Engineer: The target is thiamine-phosphate synthase from Gammaproteobacteria: MKLRGLYAITDSQLLDGGRLLPYVEAALKGGARLLQYRDKSTDASRRLREAEALRELCARYGATLLINDDAELAARLGVSVHLGQTDGSLAAARALLGRDAVIGGTCHASLDLAEQAIAEGASYVAFGRFFNSQTKPGAPAASVELLEQAKARFNVPRVAIGGVTLDNAPELIARGADMIAVIHALFAADSPAEVEQRARAFSQLFETR

The starting design is a 66-residue minibinder: DSLEEEEERHIRELRERKYNYSESFMEMAYERMVERGHSEELKERYLKAFEAVKRRKAAGGDPPSQ

Predicted complex (target, then binder):
């Protein structure tokens, strides 16, 4: 599958109260191509049950499920993974998950980290934070010129993350983002119908380019 | 289907104690190396690194690095 389009990321606070599956399905109906399961809890049995359910849901829509931080869980489920700088190496995840898995790496605002991630087997590199965000405070600020520099230097897809909204996403795409990763602007919604409408709007940004 | 470069890097990381991998992670990685049919030499080097990690955890209880 080509790595391009809306990259939805879950948040356990936004999606509590039974909202996880209905809201994620709405995002997938709206065109999300990737879904990252991001749960920072220590409840391993719930995380497994939720990730299993999301795997089945993503499969129905032809979307890629990625587990945040946890390559072992990804391996148990036969899915993909996204790793931050302290979550183990991308090379170890590739060794565990095999040649076909999608493996992403957090590269902050650093082309050097992106080069290292690619050498270690990453399928895509993620840059951020581009805008103020309530989900991941303290991340280094990235400029949109970084996307152009990465596009000129590397051949792997680029994810832009951190404070992404419908208003600011078009510039990120124009400057070289292959994917836009969205949490709050997608899932902080009052209904699945609203999530679907937002996801469609984000996805349409890739259709008119 | 070769992942040998990535597997070699992982072995180096285990020796250097760069990351703290669980025993189940390392068991799964070894199983995948067996499934891929890698050389006995590579598989043996992995097992030696894995056993060294197990001994360090049992002997010292060193806190894992992230």
């Amino acid at each position: 599958m080509k790595l391009r389009g809306l990259y939805a990321i879950t948040d356990s606070q936004l999606l509590d109260g039974g909202r996880l599956l209905p809201y994620v399905e709405a995002a997938l109906k709206g065109g999300a191509r990737l879904l990252q399961y991001r749960d920072k809890s220590t409840d391993a049995s719930r995380r497994l049950r939720e990730a299993e359910a999301l795997r089945e849901l993503c499969a129905r829509y032809g979307a890629t499920l990625l587990i945040n931080d946890d390559a072992e869980l990804a391996a148990r489920l036969g899915v993909s993974v996204h790793l931050g700088q302290t979550d183990g190496s991308l090379a170890a995840a590739r060794a565990l998950l095999g040649r076909d898995a999608v493996i992403g790496g957090t590269c902050h605002a650093s082309l050097d980290l992106a080069e290292q991630a690619i050498a270690e087997g990453a399928s895509y590199v993620a840059f951020g934070r581009f805008f103020n965000s309530q989900t991941k405070p303290g991340a280094p600020a990235a400029s949109v010129e970084l996307l152009e520099q990465a596009k000129a230097r590397f051949n792997v897809p680029r994810v832009a993350i951190g404070g992404v909204t419908l208003d600011n996403a078009p510039e990120l795409i124009a400057r070289g983002a292959d994917m836009i990763a969205v949490i709050h602007a997608l899932f902080a919604a009052d209904s699945p119908a609203e999530v679907e409408q937002r996801a469609r709007a984000f996805s349409q940004l890739f259709e008119t380019r | 289907d070769s992942l040998e470069e990535e597997e070699e890097r992982h072995i180096r990381e285990l020796r250097e104690r760069k990351y703290n991998y669980s025993e189940s992670f390392m068991e799964m990685a070894y199983e995948r190396m067996v499934e891929r049919g890698h050389s006995e030499e590579l598989k043996e080097r992995y097992l030696k690194a894995f056993e060294a990690v197990k001994r360090r955890k049992a002997a010292g209880g060193d806190p894992p690095s992230q």

Where do they meet?

Analyst: The site includes helical target residues Glu72, Ala75 and Arg76, a loop at Gly88 and Ser89, an alanine-rich helix from Ala91 to Leu97, and the areas around Arg99 and Glu120. The binder covers it with two helices and their connecting loop. Every residue numbered above 70 here is the target's, and the rest are the binder's. All structures and outcomes are computed predictions, so real binding may differ.

Engineer: What does Glu6Asp do as a first step?

Analyst: Glu6, in the first helix, rests against target Ala91 and Arg94. Predicted affinity is essentially unchanged, so the starting design remains the baseline. Aspartate keeps both contacts, suggesting that the acid's length matters little.

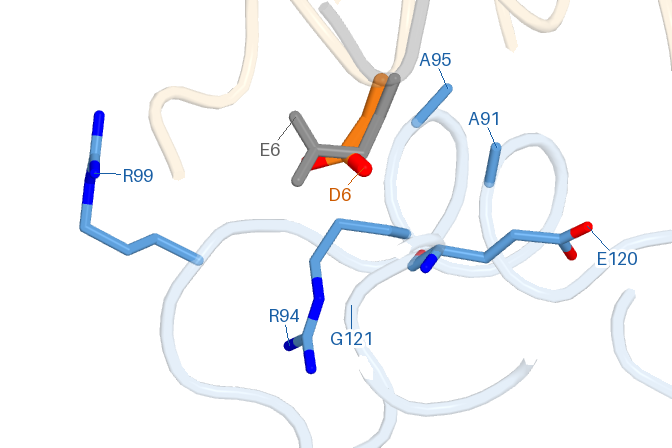
Glu6Asp near target Ala91 and Arg94, with the old side chain gray, the new one orange and target residues blue. These views use one predicted model apiece and draw its polar contacts as dashes; only those that persist from model to model count as bonds in the text.

Engineer: And Tyr21Phe with Phe25Val?

Analyst: Tyr21, in the loop, touches Gly88 and Ala92 and hydrogen-bonds to Ser89, including its backbone. Phe25, in the second helix, lies against Glu72, Ala92 and Leu96. Predicted affinity falls sharply, and the binder has no reliable placement. Losing the hydroxyl, the ring at 25, or both could be responsible.

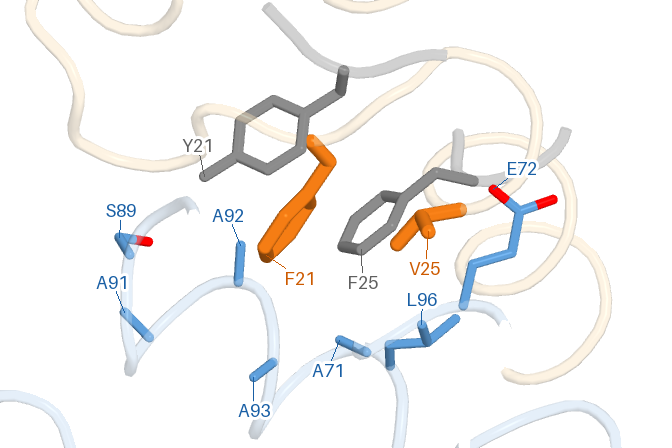
Tyr21Phe and Phe25Val, laid onto the baseline pose near target Glu72, Ser89, Ala92 and Leu96.

Engineer: What about Met28Tyr?

Analyst: Met28 reaches from the second helix to Glu72, Ala75 and Arg76. The variant is predicted to bind far worse. Its position is uncertain, but a rigid ring may fit poorly where flexible methionine adapts.

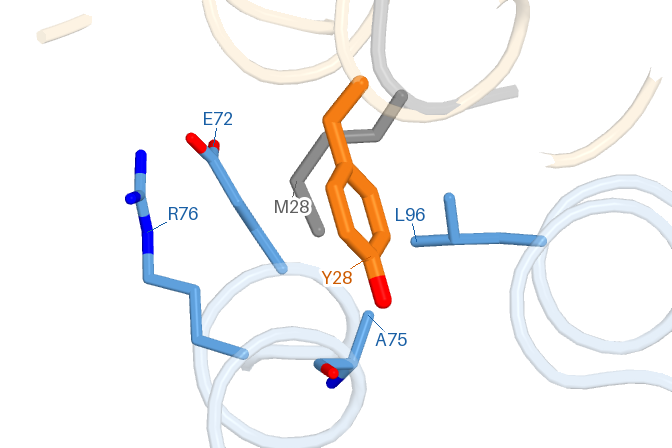
Met28Tyr, overlaid on the baseline pose beside target Glu72, Ala75 and Arg76.

Engineer: How does Tyr21Thr fare alone?

Analyst: It replaces the tyrosine that bonds to Ser89 and covers Gly88 and Ala92. The modelled interface deteriorates severely, leaving no dependable arrangement. Threonine has a hydroxyl but probably lacks the reach and packing surface of tyrosine.

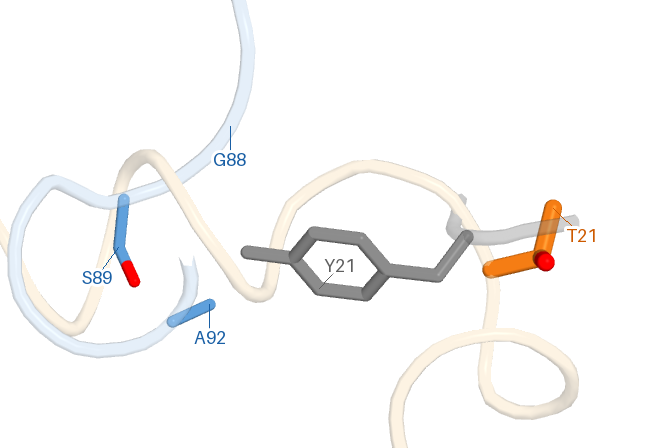
Tyr21Thr, overlaid on the baseline pose beside target Gly88, Ser89 and Ala92.

Engineer: What happens with Ser22Lys and Arg36Gln?

Analyst: Loop residue Ser22 hydrogen-bonds to Glu72, and Arg36, in the second helix, to the backbone of Ala95. Together the replacements are predicted to be very damaging, and the binder's placement becomes unclear. Either could disrupt a hydrogen bond, since lysine is much longer than serine and glutamine shorter than arginine.

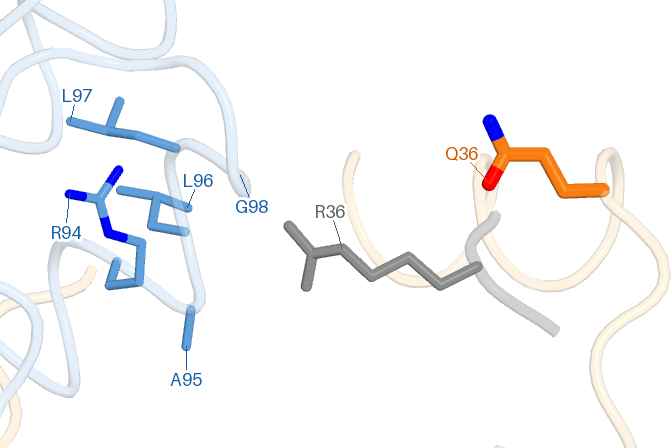
Arg36Gln, laid onto the baseline pose near target Ala95 and Leu96.

Engineer: And Met28Glu?

Analyst: This again removes the methionine lying against Glu72, Ala75 and Arg76. Predicted affinity decreases greatly. There is no trustworthy pose to inspect, though repulsion from Glu72 and the cost of burying a charge are plausible causes.

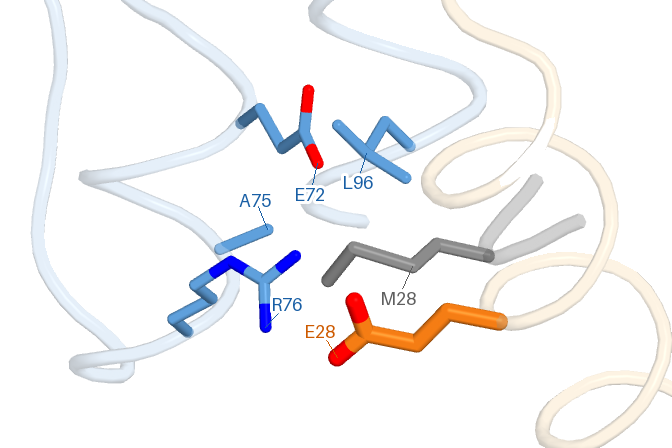
Met28Glu, superimposed on the baseline pose near target Glu72, Ala75 and Arg76.

Engineer: What does Leu3Ile do?

Analyst: Leu3, early in the first helix, nestles against Arg94, Gly98 and Arg99. This variant is predicted to bind much worse and cannot be placed with confidence. The two side chains are the same size, so isoleucine's branching next to the backbone may spoil the fit or the helix.

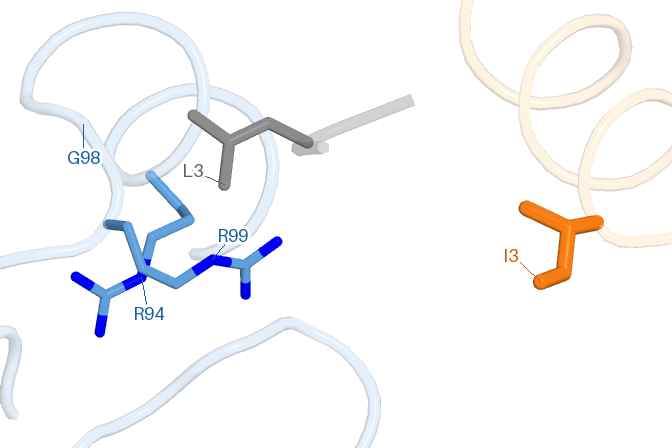
Leu3Ile, overlaid on the baseline pose beside target Arg94, Gly98 and Arg99.

Engineer: How about Glu6Ala?

Analyst: Glu6 touches Ala91 and Arg94. With alanine, predicted affinity rises sharply, and this becomes the baseline. Ala6 touches the same residues, so the contacts alone don't explain the gain. Since aspartate makes no difference, the benefit may come from removing a partly buried charge, and from alanine's preference for helices.

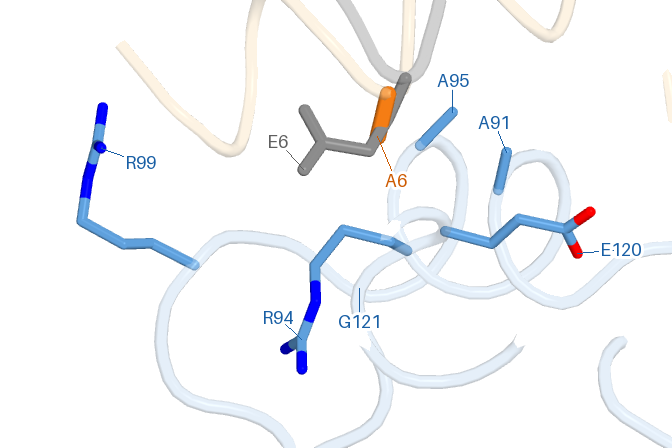
Glu6Ala beside target Ala91, Arg94 and Ala95.

Engineer: With Ala6 in place, what does His10Phe do?

Analyst: His10, in the first helix, now lies on Ala92 and Ala95. The replacement is predicted to be tolerated, with no clear gain, so histidine stays. Phenylalanine keeps both contacts, while binder Arg9 gains packing and a backbone hydrogen bond at Ala119. Either ring seems adequate over these alanines.

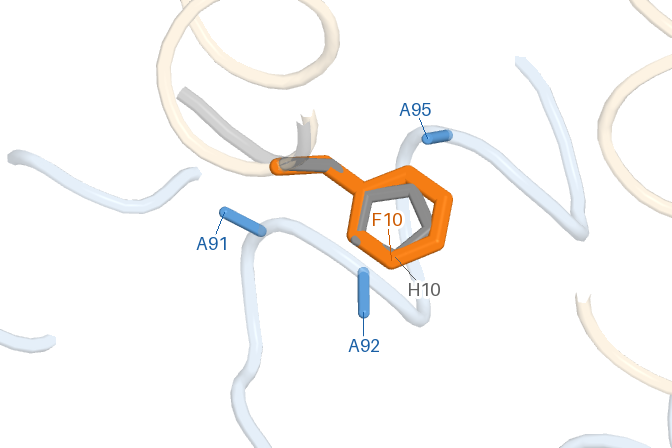
His10Phe beside target Ala91, Ala92 and Ala95.

Engineer: And Glu7Val?

Analyst: Glu7, also in the first helix, rests on Ala95. The modelled interface improves, and Val7 joins Ala6 in the baseline. Valine still touches Ala95, whose methyl group probably suits a nonpolar partner. Elsewhere, binder Arg36 gains a hydrogen bond to the Leu97 backbone, while Arg32 loses its bond to the Leu96 backbone.

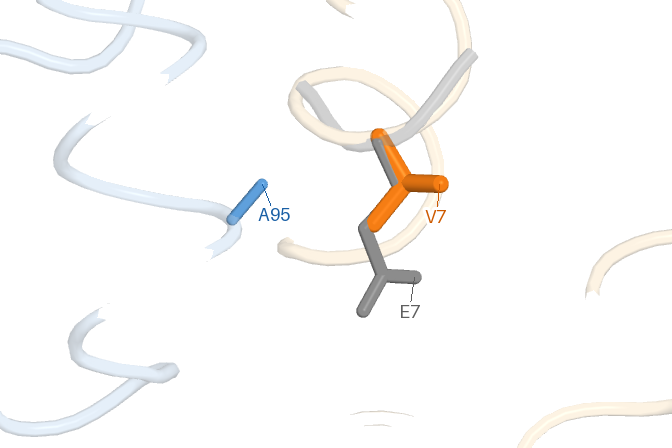
Glu7Val beside target Ala95.

Engineer: What about Glu13Leu together with Arg32Trp?

Analyst: Glu13, in the first helix, hydrogen-bonds to Ser89 but sits near the like charge of Glu120. Arg32, in the second, now touches Ala75 and bonds to its backbone. Predicted affinity falls steeply, with no reliable pose. Lost hydrogen bonds or tryptophan's bulk may outweigh any relief from repulsion, but this step cannot separate the replacements.

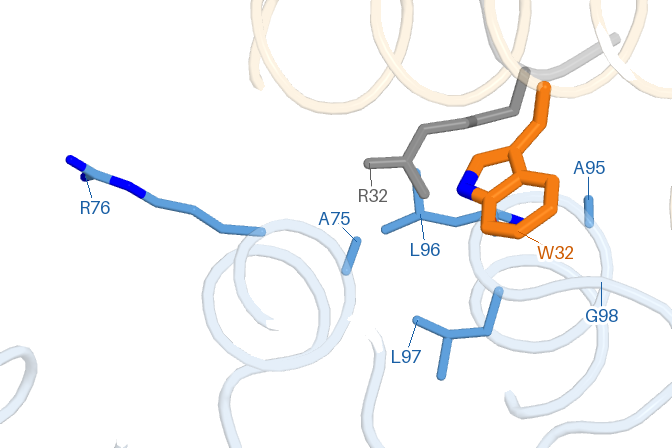
Arg32Trp, laid onto the baseline pose near target Ala75, Arg76 and Leu96.

Engineer: How do Ala6Trp and Val7Ile fare?

Analyst: Ala6 contacts Ala91 and Arg94, and Val7 contacts Ala95. The pair is predicted to bind worse, so the baseline stands. Trp6 keeps Arg94 but trades Ala91 for Glu120 and Gly121, Ile7 stays on Ala95, and binder Leu3 loses Arg99. The added bulk may shift the first helix.

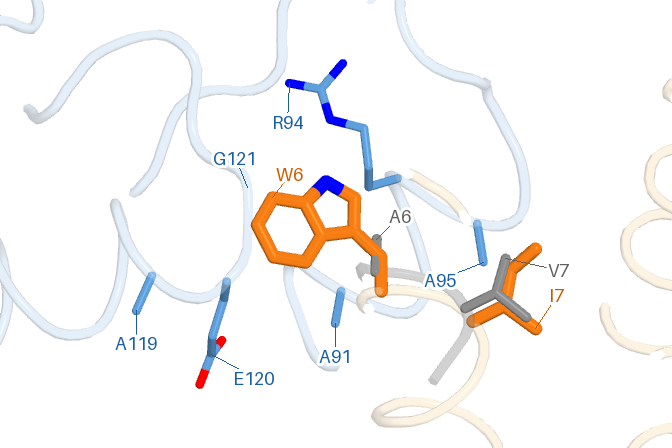
Ala6Trp and Val7Ile near target Ala91, Arg94, Ala95 and Glu120.

Engineer: What if His10Phe comes with Met28Trp?

Analyst: In this baseline, His10 touches Ala92 and Ala95, and Met28 touches Ala75 and Leu96. The modelled interface deteriorates greatly. Phe10 keeps only Ala92, Trp28 adds Glu72, and binder Arg32 reaches Leu96. However, Tyr21 loses its packing against Gly88 and Ala92 and a hydrogen bond to Ser89. Tryptophan is the likelier cause, perhaps by levering the loop away, although His10Phe is only known to be neutral in an earlier baseline.

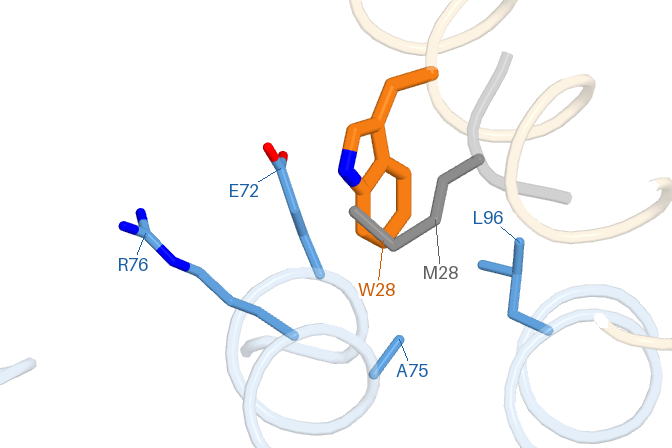
Met28Trp beside target Glu72, Ala75, Arg76 and Leu96.

Engineer: And Tyr19His?

Analyst: Tyr19, in the loop, lies over Gly88 and Ser89. Predicted affinity holds about level, and tyrosine stays. Histidine makes the same contacts, so a smaller ring appears sufficient.

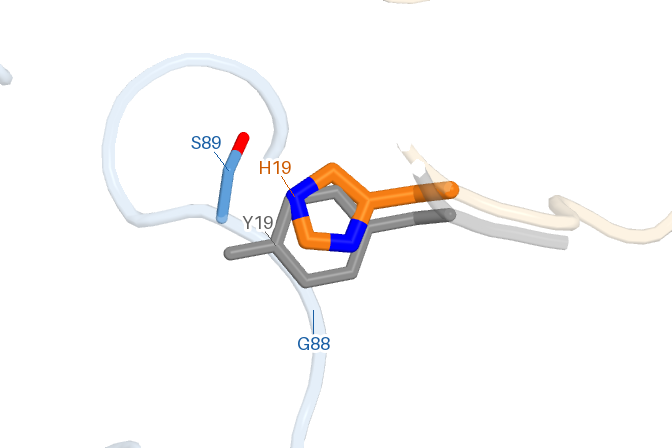
Tyr19His beside target Gly88 and Ser89.

Engineer: What do Asp1Met and Ala29Val do?

Analyst: Asp1, at the binder's tip, has no consistent target contact, and Ala29, in the second helix, only grazes Leu96. Predicted affinity increases, and both replacements are kept. Met1 lies against Glu120 and Val29 against Leu96, while contact with Ala95 passes from His10 to Ala6. Added packing probably helps, though neither replacement can be credited alone.

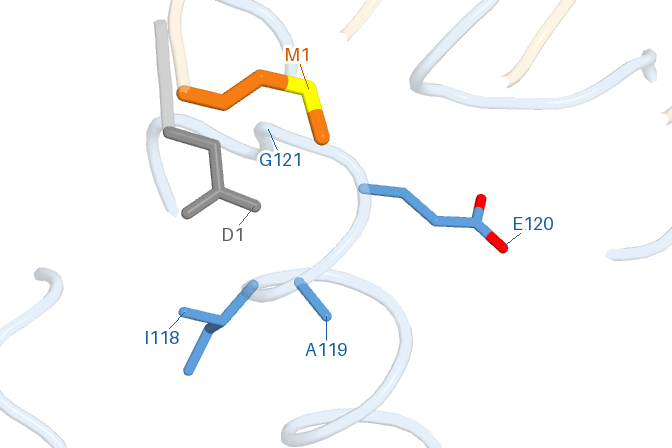
Asp1Met near target Ala119, Glu120 and Gly121.

Engineer: Which design ranks highest overall?

Analyst: The one carrying Asp1Met, Glu6Ala, Glu7Val and Ala29Val: MSLEEAVERHIRELRERKYNYSESFMEMVYERMVERGHSEELKERYLKAFEAVKRRKAAGGDPPSQ

It is predicted to bind far better than the start, with a confidently modelled interface.

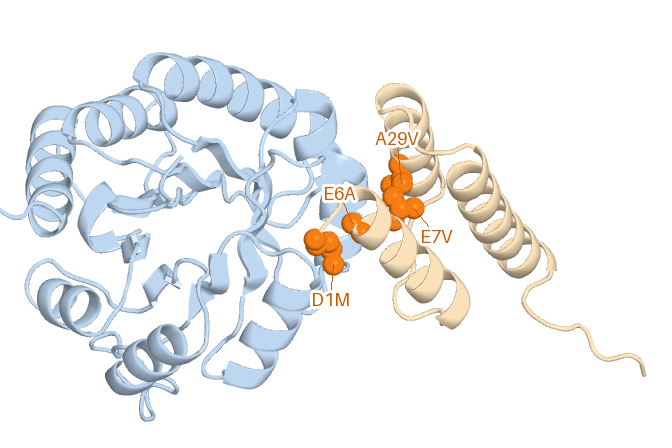
The final complex, with the target pale blue, the binder pale orange, and Asp1Met, Glu6Ala, Glu7Val and Ala29Val as orange spheres.

Engineer: So what does this target want from a binder?

Analyst: The predictions favor compact nonpolar side chains against the target's alanine-rich helix: alanine at binder position 6 and valine at 7, with Val29 and Met1 supported as a pair. They favor leucine at 3, flexible methionine at 28, and tyrosine at 21 to reach Ser89. Positions 10 and 19 each accept another ring.

Phe25 and the hydrogen-bonding Glu13, Ser22, Arg32 and Arg36 look worth keeping, though that evidence comes only from paired replacements. The predictions argue against acids at 6, 7 and 28, isoleucine at 3, threonine at 21, large aromatics at 28, and extra bulk at 6 and 7 together.